# Shaping a minibinder against a Sphingomonadales exonuclease

The target, an exonuclease from Sphingomonadales: MSRLLISVDTEASGPCPLRGDIISFGAVVIEPGLTRCYRSRDMRPTVDAYDPAAYRVVGVTREEHEAFTHTMDECFRHFNAWLEELDSDRLIMVSDNPGFDFQWMNFGFMTTIGSNPLGHSARRIGDMWSGLRRREHETLGWKKLRITAHTHDPLEDALGNAEAYLRMWDYEVGYEEAQAFYGR

The starting minibinder, 72 residues long: SGKYVYVDSPVGIVRYPASLLTDGDKRFIARTFVEHLTKEDFLRFLDENPGISEENKRKLREYYRKFLKEAQ

Folding the sequences together gives this model.
Amino acid sequence: MSRLLISVDTEASGPCPLRGDIISFGAVVIEPGLTRCYRSRDMRPTVDAYDPAAYRVVGVTREEHEAFTHTMDECFRHFNAWLEELDSDRLIMVSDNPGFDFQWMNFGFMTTIGSNPLGHSARRIGDMWSGLRRREHETLGWKKLRITAHTHDPLEDALGNAEAYLRMWDYEVGYEEAQAFYGR
Amino acid sequence: SGKYVYVDSPVGIVRYPASLLTDGDKRFIARTFVEHLTKEDFLRFLDENPGISEENKRKLREYYRKFLKEAQ
């Protein structure tokens, strides 16, 4: 049974469905080289509700968002087809903030295809990190392992998260060396 | 340099390693051209991406023809 981990990042105009819309997403297969990537087009809104603060983070205005012409339906159907052709028995979503990102992906898949190829849950990078570090509350240290800068472009952000995810296993080896240095 | 192949469609942009296209990669690329782009776009894509091996270009053409017939 083959498994692939998919780093996914989303940008949205609000905190949840019905109170905003997904604007775009990026996905990177977490594998050596990080070569296989998908970036959605920027999708038009489906609801009138939004959070002005979200737009400041994303870096677009509501007027610009309303001018986008690509639909959630077509983008999610195309992305689903990309995921299917990865030829994996199981896909597992990974993200910085899956409580936010997974809700958007699940809403998009469930309202377009009626099923979610990423399953019912996602892995939070920070929780994996805190486990590797054996420091329960150290959930942000993995971010220093990103090579690609955080820019709020969803593909670049998903790529940086994937880079850090791969490198935290190498950091685990380096952590053991650092522990020996400090005389634990 | 030809290291990467990009498929830029109306619905999404996909990147692949030119030298390491899987069978699934080739199916998805061909299907994207059938469903969202034109035959002229597909032929230009093959011409503009010398990093794709001739064997993989042959498979891409094979999948393109198959999916085009299925779309009829």
């Amino acid at each position: 049974m083959s498994r692939l981990l998919i780093s996914v990042d989303t940008e949205a105009s609000g905190p949840c469905p019905l109170r905003g819309d997904i604007i775009s997403f990026g996905a990177v297969v977490i594998e050596p080289g990080l070569t296989r990537c998908y970036r959605s087009r920027d999708m038009r809104p489906t609801v009138d509700a939004y959070d002005p603060a979200a737009y400041r983070v994303v870096g677009v205005t509501r007027e610009e968002h309303e001018a986008f012409t690509h639909t959630m339906d077509e983008c999610f159907r195309h992305f689903n087809a990309w995921l299917e052709e990865l030829d994996s028995d199981r896909l597992i979503m990974v993200s910085d903030n899956p409580g936010f990102d997974f809700q958007w992906m699940n809403f998009g898949f469930m309202t377009t295809i009626g099923s979610n190829p990423l399953g019912h849950s996602a892995r939070r990078i920070g929780d994996m990190w805190s486990g590797l570090r054996r420091r329960e509350h150290e959930t942000l240290g993995w971010k220093k392992l990103r090579i690609t800068a955080h820019t709020h472009d969803p593909l670049e952000d998903a790529l940086g998260n994937a880079e850090a995810y791969l490198r935290m296993w190498d950091y685990e080896v380096g952590y053991e060396e650092a522990q020996a240095f400090y005389g634990r | 340099s030809g290291k990467y192949v990009y498929v830029d469609s109306p619905v999404g942009i996909v990147r692949y390693p030119a030298s390491l296209l899987t069978d699934g990669d080739k199916r998805f690329i061909a299907r994207t051209f059938v469903e969202h782009l034109t035959k002229e776009d597909f032929l230009r894509f093959l011409d503009e991406n010398p990093g794709i091996s001739e064997e993989n270009k042959r498979k891409l053409r094979e999948y393109y023809r198959k999916f085009l017939k299925e779309a009829q």

The site combined a target strand, Arg36 to Ser40, its flanking loops, and a helix bearing Glu74, His78, Ala81, Trp82 and Glu85. The binder's second strand paired with the target strand through backbone hydrogen bonds, while its first helix lay against the target helix. All structures and outcomes described here were computed, and none was measured in an experiment. Each candidate was made from the best design so far, called the template.

## 1. Positions 10 and 13

Proline 10 was changed to glycine and isoleucine 13 to valine. Pro10, in a loop, had hydrogen-bonded through its backbone to target His70; Ile13, on the second strand, had paired with target Arg39 and rested against Arg41. The predicted verdict was a large gain, and this candidate became the template.

Both backbone interactions survived, but Val13 no longer leaned on target Arg41, and binder Ser9 exchanged its hydrogen bond to that arginine for one to target His78. A more flexible loop or a smaller strand residue may have eased the fit.

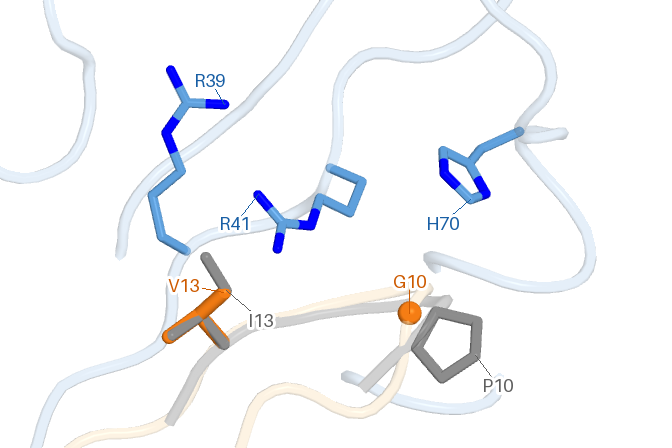
Isoleucine 13 to valine and proline 10 to glycine, with old side chains gray, new ones orange, and target Arg39, Arg41 and His70 blue. Dashes in these pictures mark polar contacts in a single prediction; the text counts only contacts that most of the models share.

## 2. Positions 4 and 16

This candidate combined tyrosine 4 to phenylalanine with tyrosine 16 to proline. In the template, Tyr4 touched target Thr35, while Tyr16 lay against target Arg36 and hydrogen-bonded to Trp82. The prediction placed the candidate far below the template.

No reliable bound arrangement emerged. Proline lacks an amide hydrogen and could have distorted the pairing strand, although its effect was not isolated.

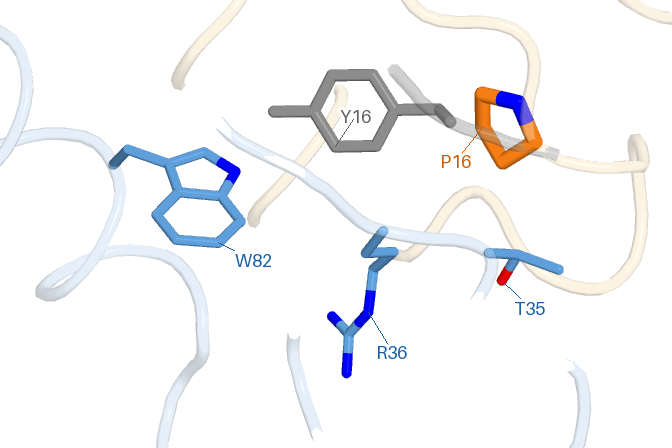
Tyrosine 16 to proline, overlaid on the template's pose beside target Thr35, Arg36 and Trp82.

## 3. Positions 11 and 20

Valine 11 was changed to isoleucine and leucine 20 to glutamate, both in loops. Val11 had shared a backbone hydrogen bond with target Arg41 and nestled against Glu74 and His78; Leu20 had no lasting target contact. The binder carrying both was predicted to outperform the template, and replaced it.

Ile11 kept the same partners, perhaps filling the space between them better, while Glu20 stayed unengaged. Binder Ser9 lost its hydrogen bond to target His78, suggesting that the bond was dispensable.

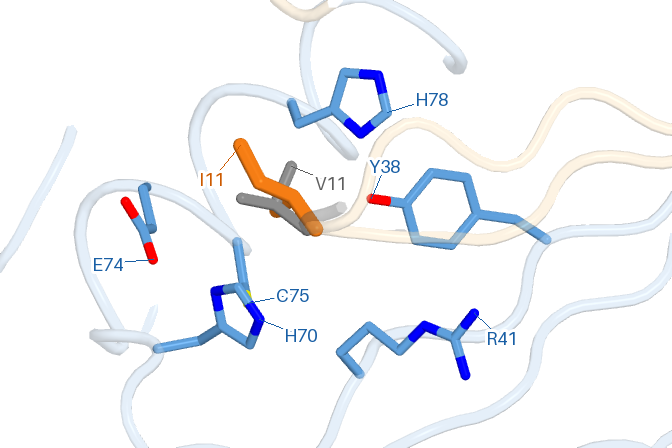
Valine 11 to isoleucine among target Tyr38, Arg41, His70, Glu74, Cys75 and His78.

## 4. Positions 12 and 16

Glycine 12 and tyrosine 16 were each changed to glutamate. Gly12 had grazed target Tyr38 through Arg41 and His78, and Tyr16 had engaged target Arg36 and Trp82. There was reason to expect much weaker binding than the template's.

The complex could not be modelled with confidence. A charged side chain may have found no room at position 12, and losing the ring at 16 may have added to the cost.

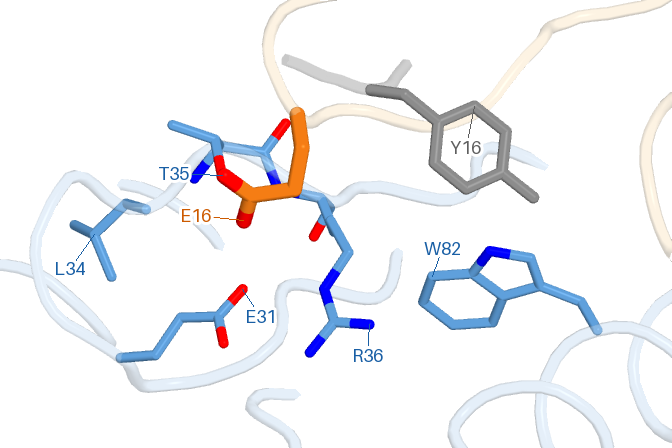
Tyrosine 16 to glutamate, overlaid on the template's pose near target Thr35, Arg36 and Trp82.

## 5. Positions 11 and 28

Isoleucine 11 was changed to glutamine and phenylalanine 28 to glutamate. Both side chains had met the target helix, Ile11 at Glu74 and His78, and Phe28 at His78, Ala81, Trp82 and Glu85. The computed verdict was a large loss.

The binder's placement became uncertain. Polar groups were probably poor substitutes for hydrophobic packing, and Glu28 would have brought negative charge toward target Glu85.

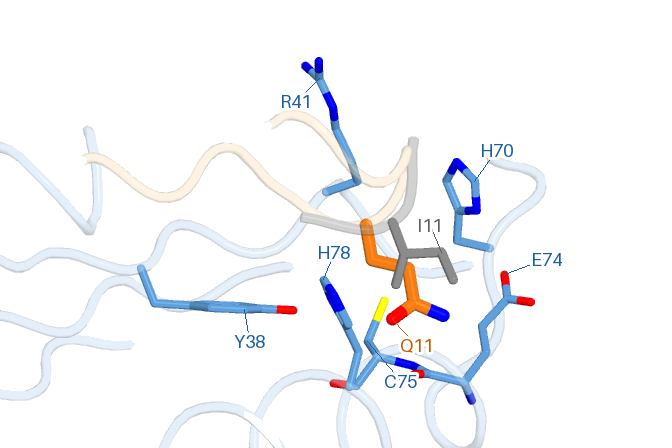
Isoleucine 11 to glutamine, superimposed on the template's pose near target Arg41, Glu74 and His78.

## 6. Positions 24 and 32

In the first helix, glycine 24 was changed to asparagine and threonine 32 to valine. Gly24 had skimmed target Glu85 and Asp87, and Thr32 had hydrogen-bonded to target His78. Modelling ranked the pair far beneath the template.

No dependable pose was found. Valine resembles threonine in shape but lacks its hydrogen-bonding hydroxyl, and asparagine may have crowded a close approach; either could have been responsible.

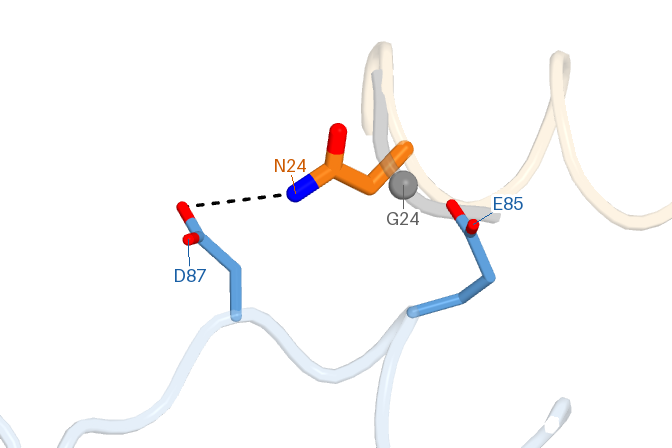
Glycine 24 to asparagine beside target Glu85 and Asp87.

## 7. Positions 12 and 25

The mutations were glycine 12 to valine and aspartate 25 to glutamate. Gly12 had lightly touched the target strand and His78, while Asp25 had formed a salt bridge with target Arg36. This binder was predicted to underperform the template by a wide margin.

Its position on the target was unresolved. Valine, like glutamate before it, may have been too bulky at 12, though lengthening the acid at 25 could also have strained the bridge.

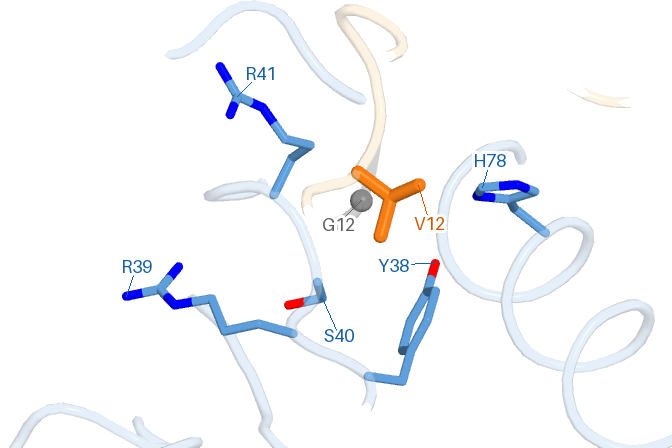
Glycine 12 to valine with target Tyr38, Arg39, Ser40, Arg41 and His78.

## 8. Position 31

A single mutation, arginine 31 to glutamate, altered a first-helix residue that had no persistent contact with the target. Binding was expected to be much weaker than the template's.

Glu31 sat near target Glu85, so repulsion between the carboxylates was the likely cause. Charges act over a distance, and a residue can matter without touching its partner.

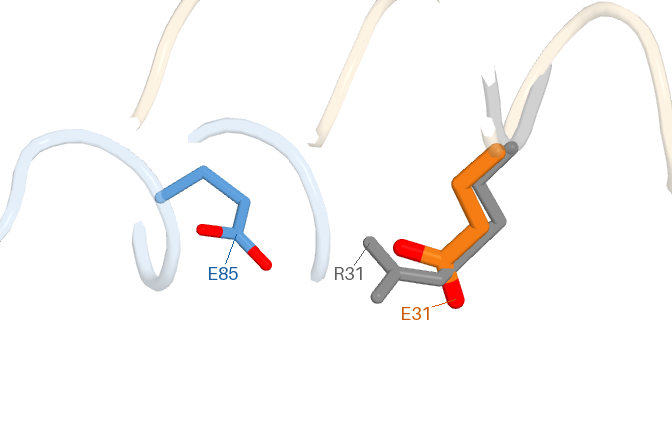
Arginine 31 to glutamate near target Glu85.

## 9. Position 8

Aspartate 8 was changed to glutamate in the first strand, where Asp8 had made a salt bridge with target Arg41. The predicted verdict was a heavy loss.

No trustworthy complex resulted. Because the charge was unchanged and only a methylene group was added, the position appeared to depend on aspartate's particular reach and geometry.

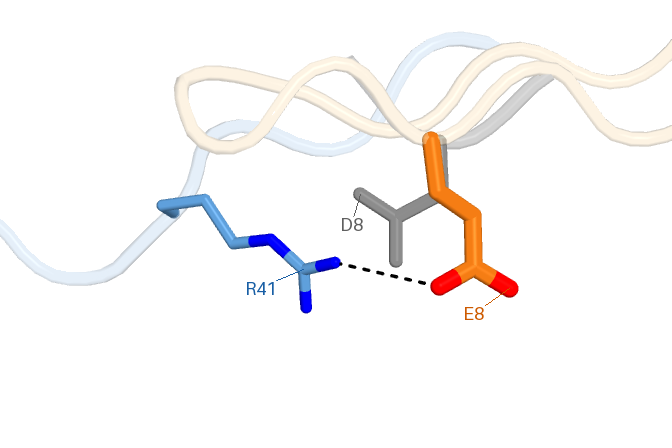
Aspartate 8 to glutamate beside target Arg41.

## 10. Positions 9 and 24

Serine 9 was changed to alanine and glycine 24 to phenylalanine. Both had made only glancing contact, Ser9 with target His78 and Gly24 with target Glu85 and Asp87. The calculation put this candidate far below the template.

Its binding mode remained uncertain. As with asparagine, bulk at 24 may have held the helices apart, but a cost from removing the serine hydroxyl could not be excluded.

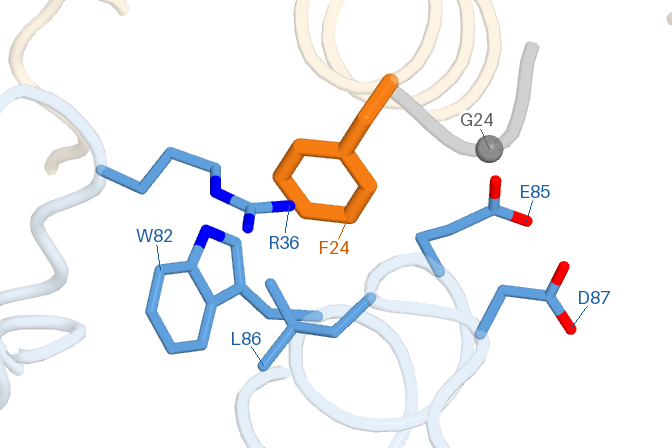
Glycine 24 to phenylalanine among target Arg36, Trp82, Glu85, Leu86 and Asp87.

## 11. Positions 9 and 13

This candidate joined serine 9 to glutamine with valine 13 to tryptophan. Ser9 had brushed target His78, and Val13 had paired with the backbone of target Arg39. The resulting binder was predicted to fall far short of the template.

It could not be placed reliably. Both replacements were larger, and either might have obstructed the close approach that backbone pairing requires.

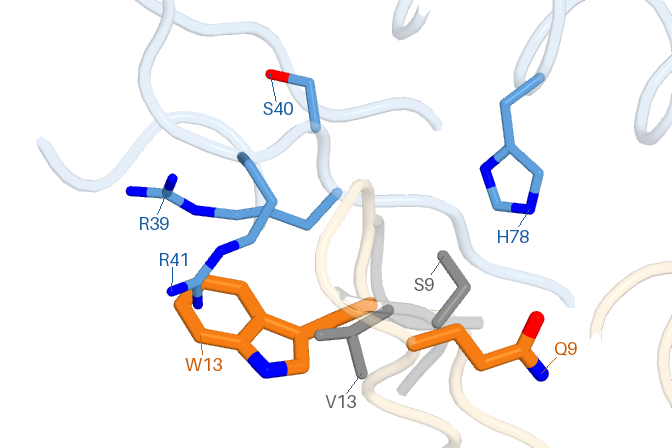
Valine 13 to tryptophan and serine 9 to glutamine, with target Arg39, Ser40, Arg41 and His78.

## 12. Positions 28 and 36

Phenylalanine 28 and histidine 36 were each changed to methionine. Phe28 had covered target His78, Ala81, Trp82 and Glu85, whereas binder His36 had scarcely reached His78. The model gave reason to expect much weaker binding.

Met28 kept the same neighbours and Met36 settled against target His78, but binder Tyr16 lost its contacts with target Arg36 and Trp82. A flexible chain may have supported this region less well than a flat ring, although the mutations were not separated.

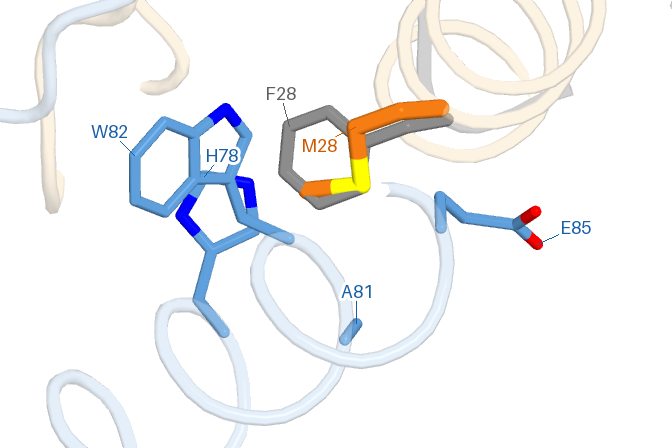
Phenylalanine 28 to methionine against target His78, Ala81, Trp82 and Glu85.

## 13. Positions 14 and 16

Valine 14 was changed to methionine and tyrosine 16 to arginine. Val14 had rested on target Tyr38 and Trp82, and Tyr16 had contacted target Arg36 and Trp82. The computed verdict was a loss.

Met14 retained only Trp82. Arg16 hydrogen-bonded to target Thr35 but lay against the similarly charged Arg36. Although binder Ser9 regained its bond to target His78, Tyr4 left target Thr35, and Arg15 lost its bonds to the backbone of target Leu34 and Thr35. Repulsion and disturbed packing plausibly outweighed the new bonds.

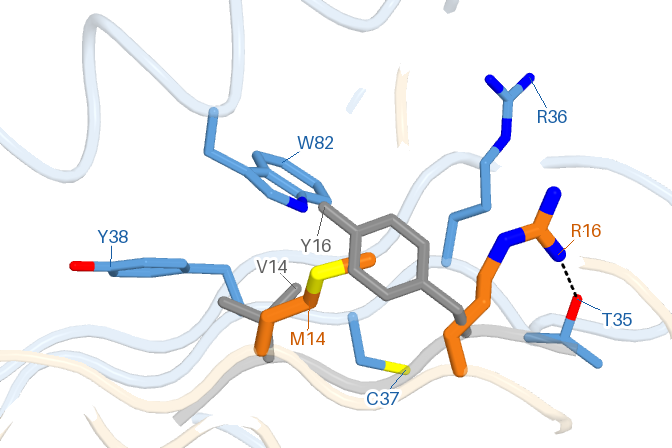
Tyrosine 16 to arginine and valine 14 to methionine, with target Thr35 through Tyr38 and Trp82.

## 14. Positions 15 and 16

Arginine 15 was changed to lysine and tyrosine 16 to phenylalanine. Arg15 had paired and packed with target Cys37 and hydrogen-bonded to the backbone of Leu34 and Thr35; Tyr16 had met target Arg36 and Trp82. Prediction placed the pair far behind the template.

Lys15 held only Cys37, Phe16 merely grazed target Thr35 and Trp82, and binder Asp25 lost its bridge to target Arg36. These chemically similar replacements removed a guanidinium and a hydroxyl, either of which may have organised the surrounding contacts.

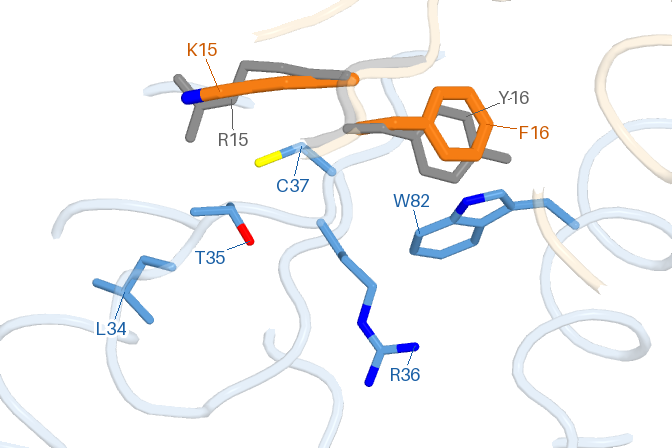
Arginine 15 to lysine and tyrosine 16 to phenylalanine, with target Leu34 through Cys37 and Trp82.

## 15. Positions 17 and 27

The mutations were proline 17 to lysine and arginine 27 to glutamate. Pro17 had touched target Thr35, and Arg27 had formed salt bridges with target Glu85 and Asp87. The binder carrying them was predicted to underperform the template.

Lys17 preserved the Thr35 contact, whereas Glu27 gave up the bridges and faced Glu85 with a like charge. The charge reversal was the more probable cause.

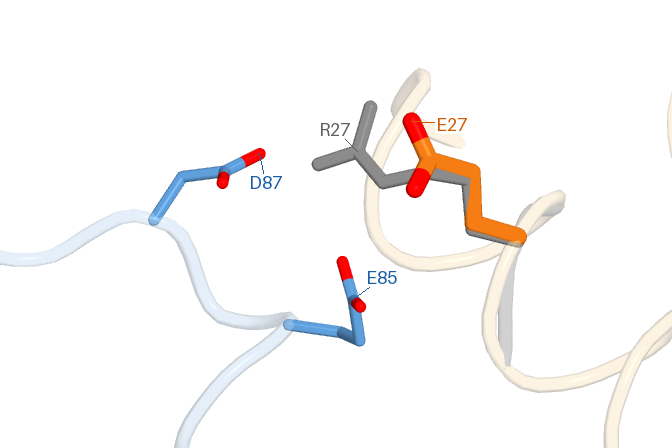
Arginine 27 to glutamate beside target Glu85 and Asp87.

## 16. Position 17

Proline 17 was changed to arginine on the second strand, where Pro17 had leaned on target Thr35. There was reason to expect stronger binding, and this candidate became the template.

Arg17 still lay against Thr35, while binder Tyr16 lost its hydrogen bond to target Trp82, which therefore seemed inessential. The contacts did not explain the gain.

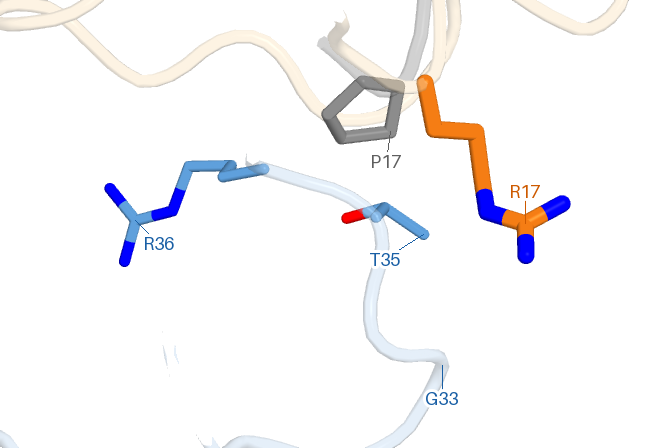
Proline 17 to arginine near target Gly33, Thr35 and Arg36.

## 17. Positions 4 and 15

Tyrosine 4 was changed to methionine and arginine 15 to alanine. Tyr4 had rested on target Thr35, and Arg15 had engaged target Leu34, Thr35 and Cys37. The predicted verdict was a loss against the new template.

Met4 maintained its contact, but Ala15 kept only the backbone pairing with Cys37. As with lysine, the missing hydrogen bonds to the target loop offered a likely explanation.

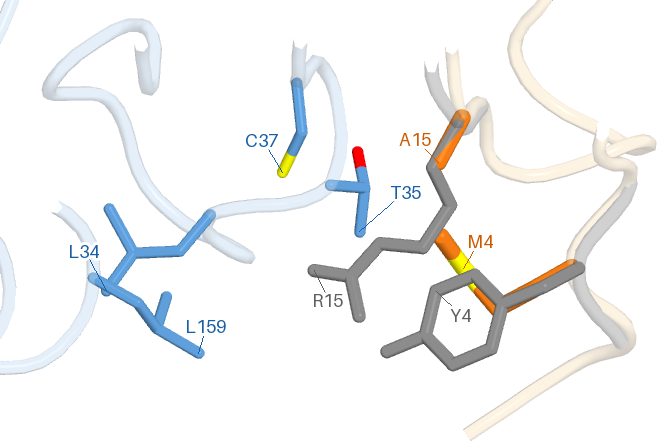
Arginine 15 to alanine and tyrosine 4 to methionine, with target Leu34, Thr35, Cys37 and Leu159.

## The resulting design and the target's preferences

Candidate 16 was the best overall, predicted to be far better than the start and modelled with a confident interface. It carried proline 10 to glycine, valine 11 to isoleucine, isoleucine 13 to valine, proline 17 to arginine and leucine 20 to glutamate.

Its sequence: SGKYVYVDSGIGVVRYRASELTDGDKRFIARTFVEHLTKEDFLRFLDENPGISEENKRKLREYYRKFLKEAQ

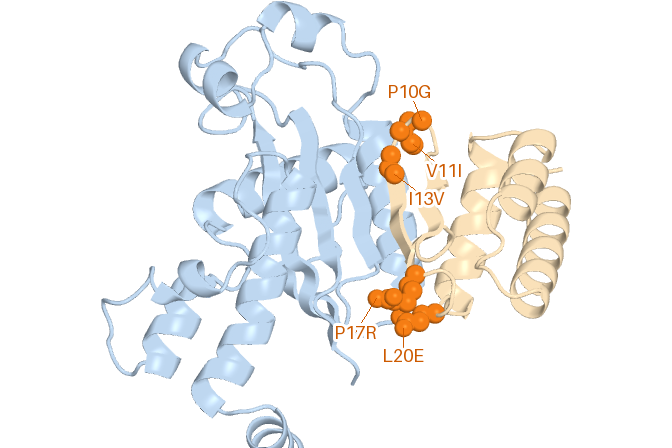
The whole final complex, with the target pale blue, the binder pale orange and side chains that differ from the start as orange spheres.

The predictions favored a binder whose backbone at 11, 13 and 15 paired with target Arg41, Arg39 and Cys37. That segment fared best with small residues at 9, 10 and 12, isoleucine at 11, and valines at 13 and 14. Further along the binder, Arg15 hydrogen-bonded to the target loop, Tyr16 lay against target Arg36, and arginine was preferred to proline at 17. Against the target helix, the favored arrangement was aromatic Phe28, hydrogen-bonding Thr32 and no side chain at 24.

The predictions also favored complementary charges: binder Asp8 opposite target Arg41, Asp25 opposite target Arg36, and Arg27 opposite target Glu85 and Asp87. They disfavored acids at 27 or 31, a longer acid at 8, bulk at 12 or 24, and polar replacements at 11 and 28. Only positions 8, 17 and 31 were varied alone, so the other preferences remained inferences from paired mutations.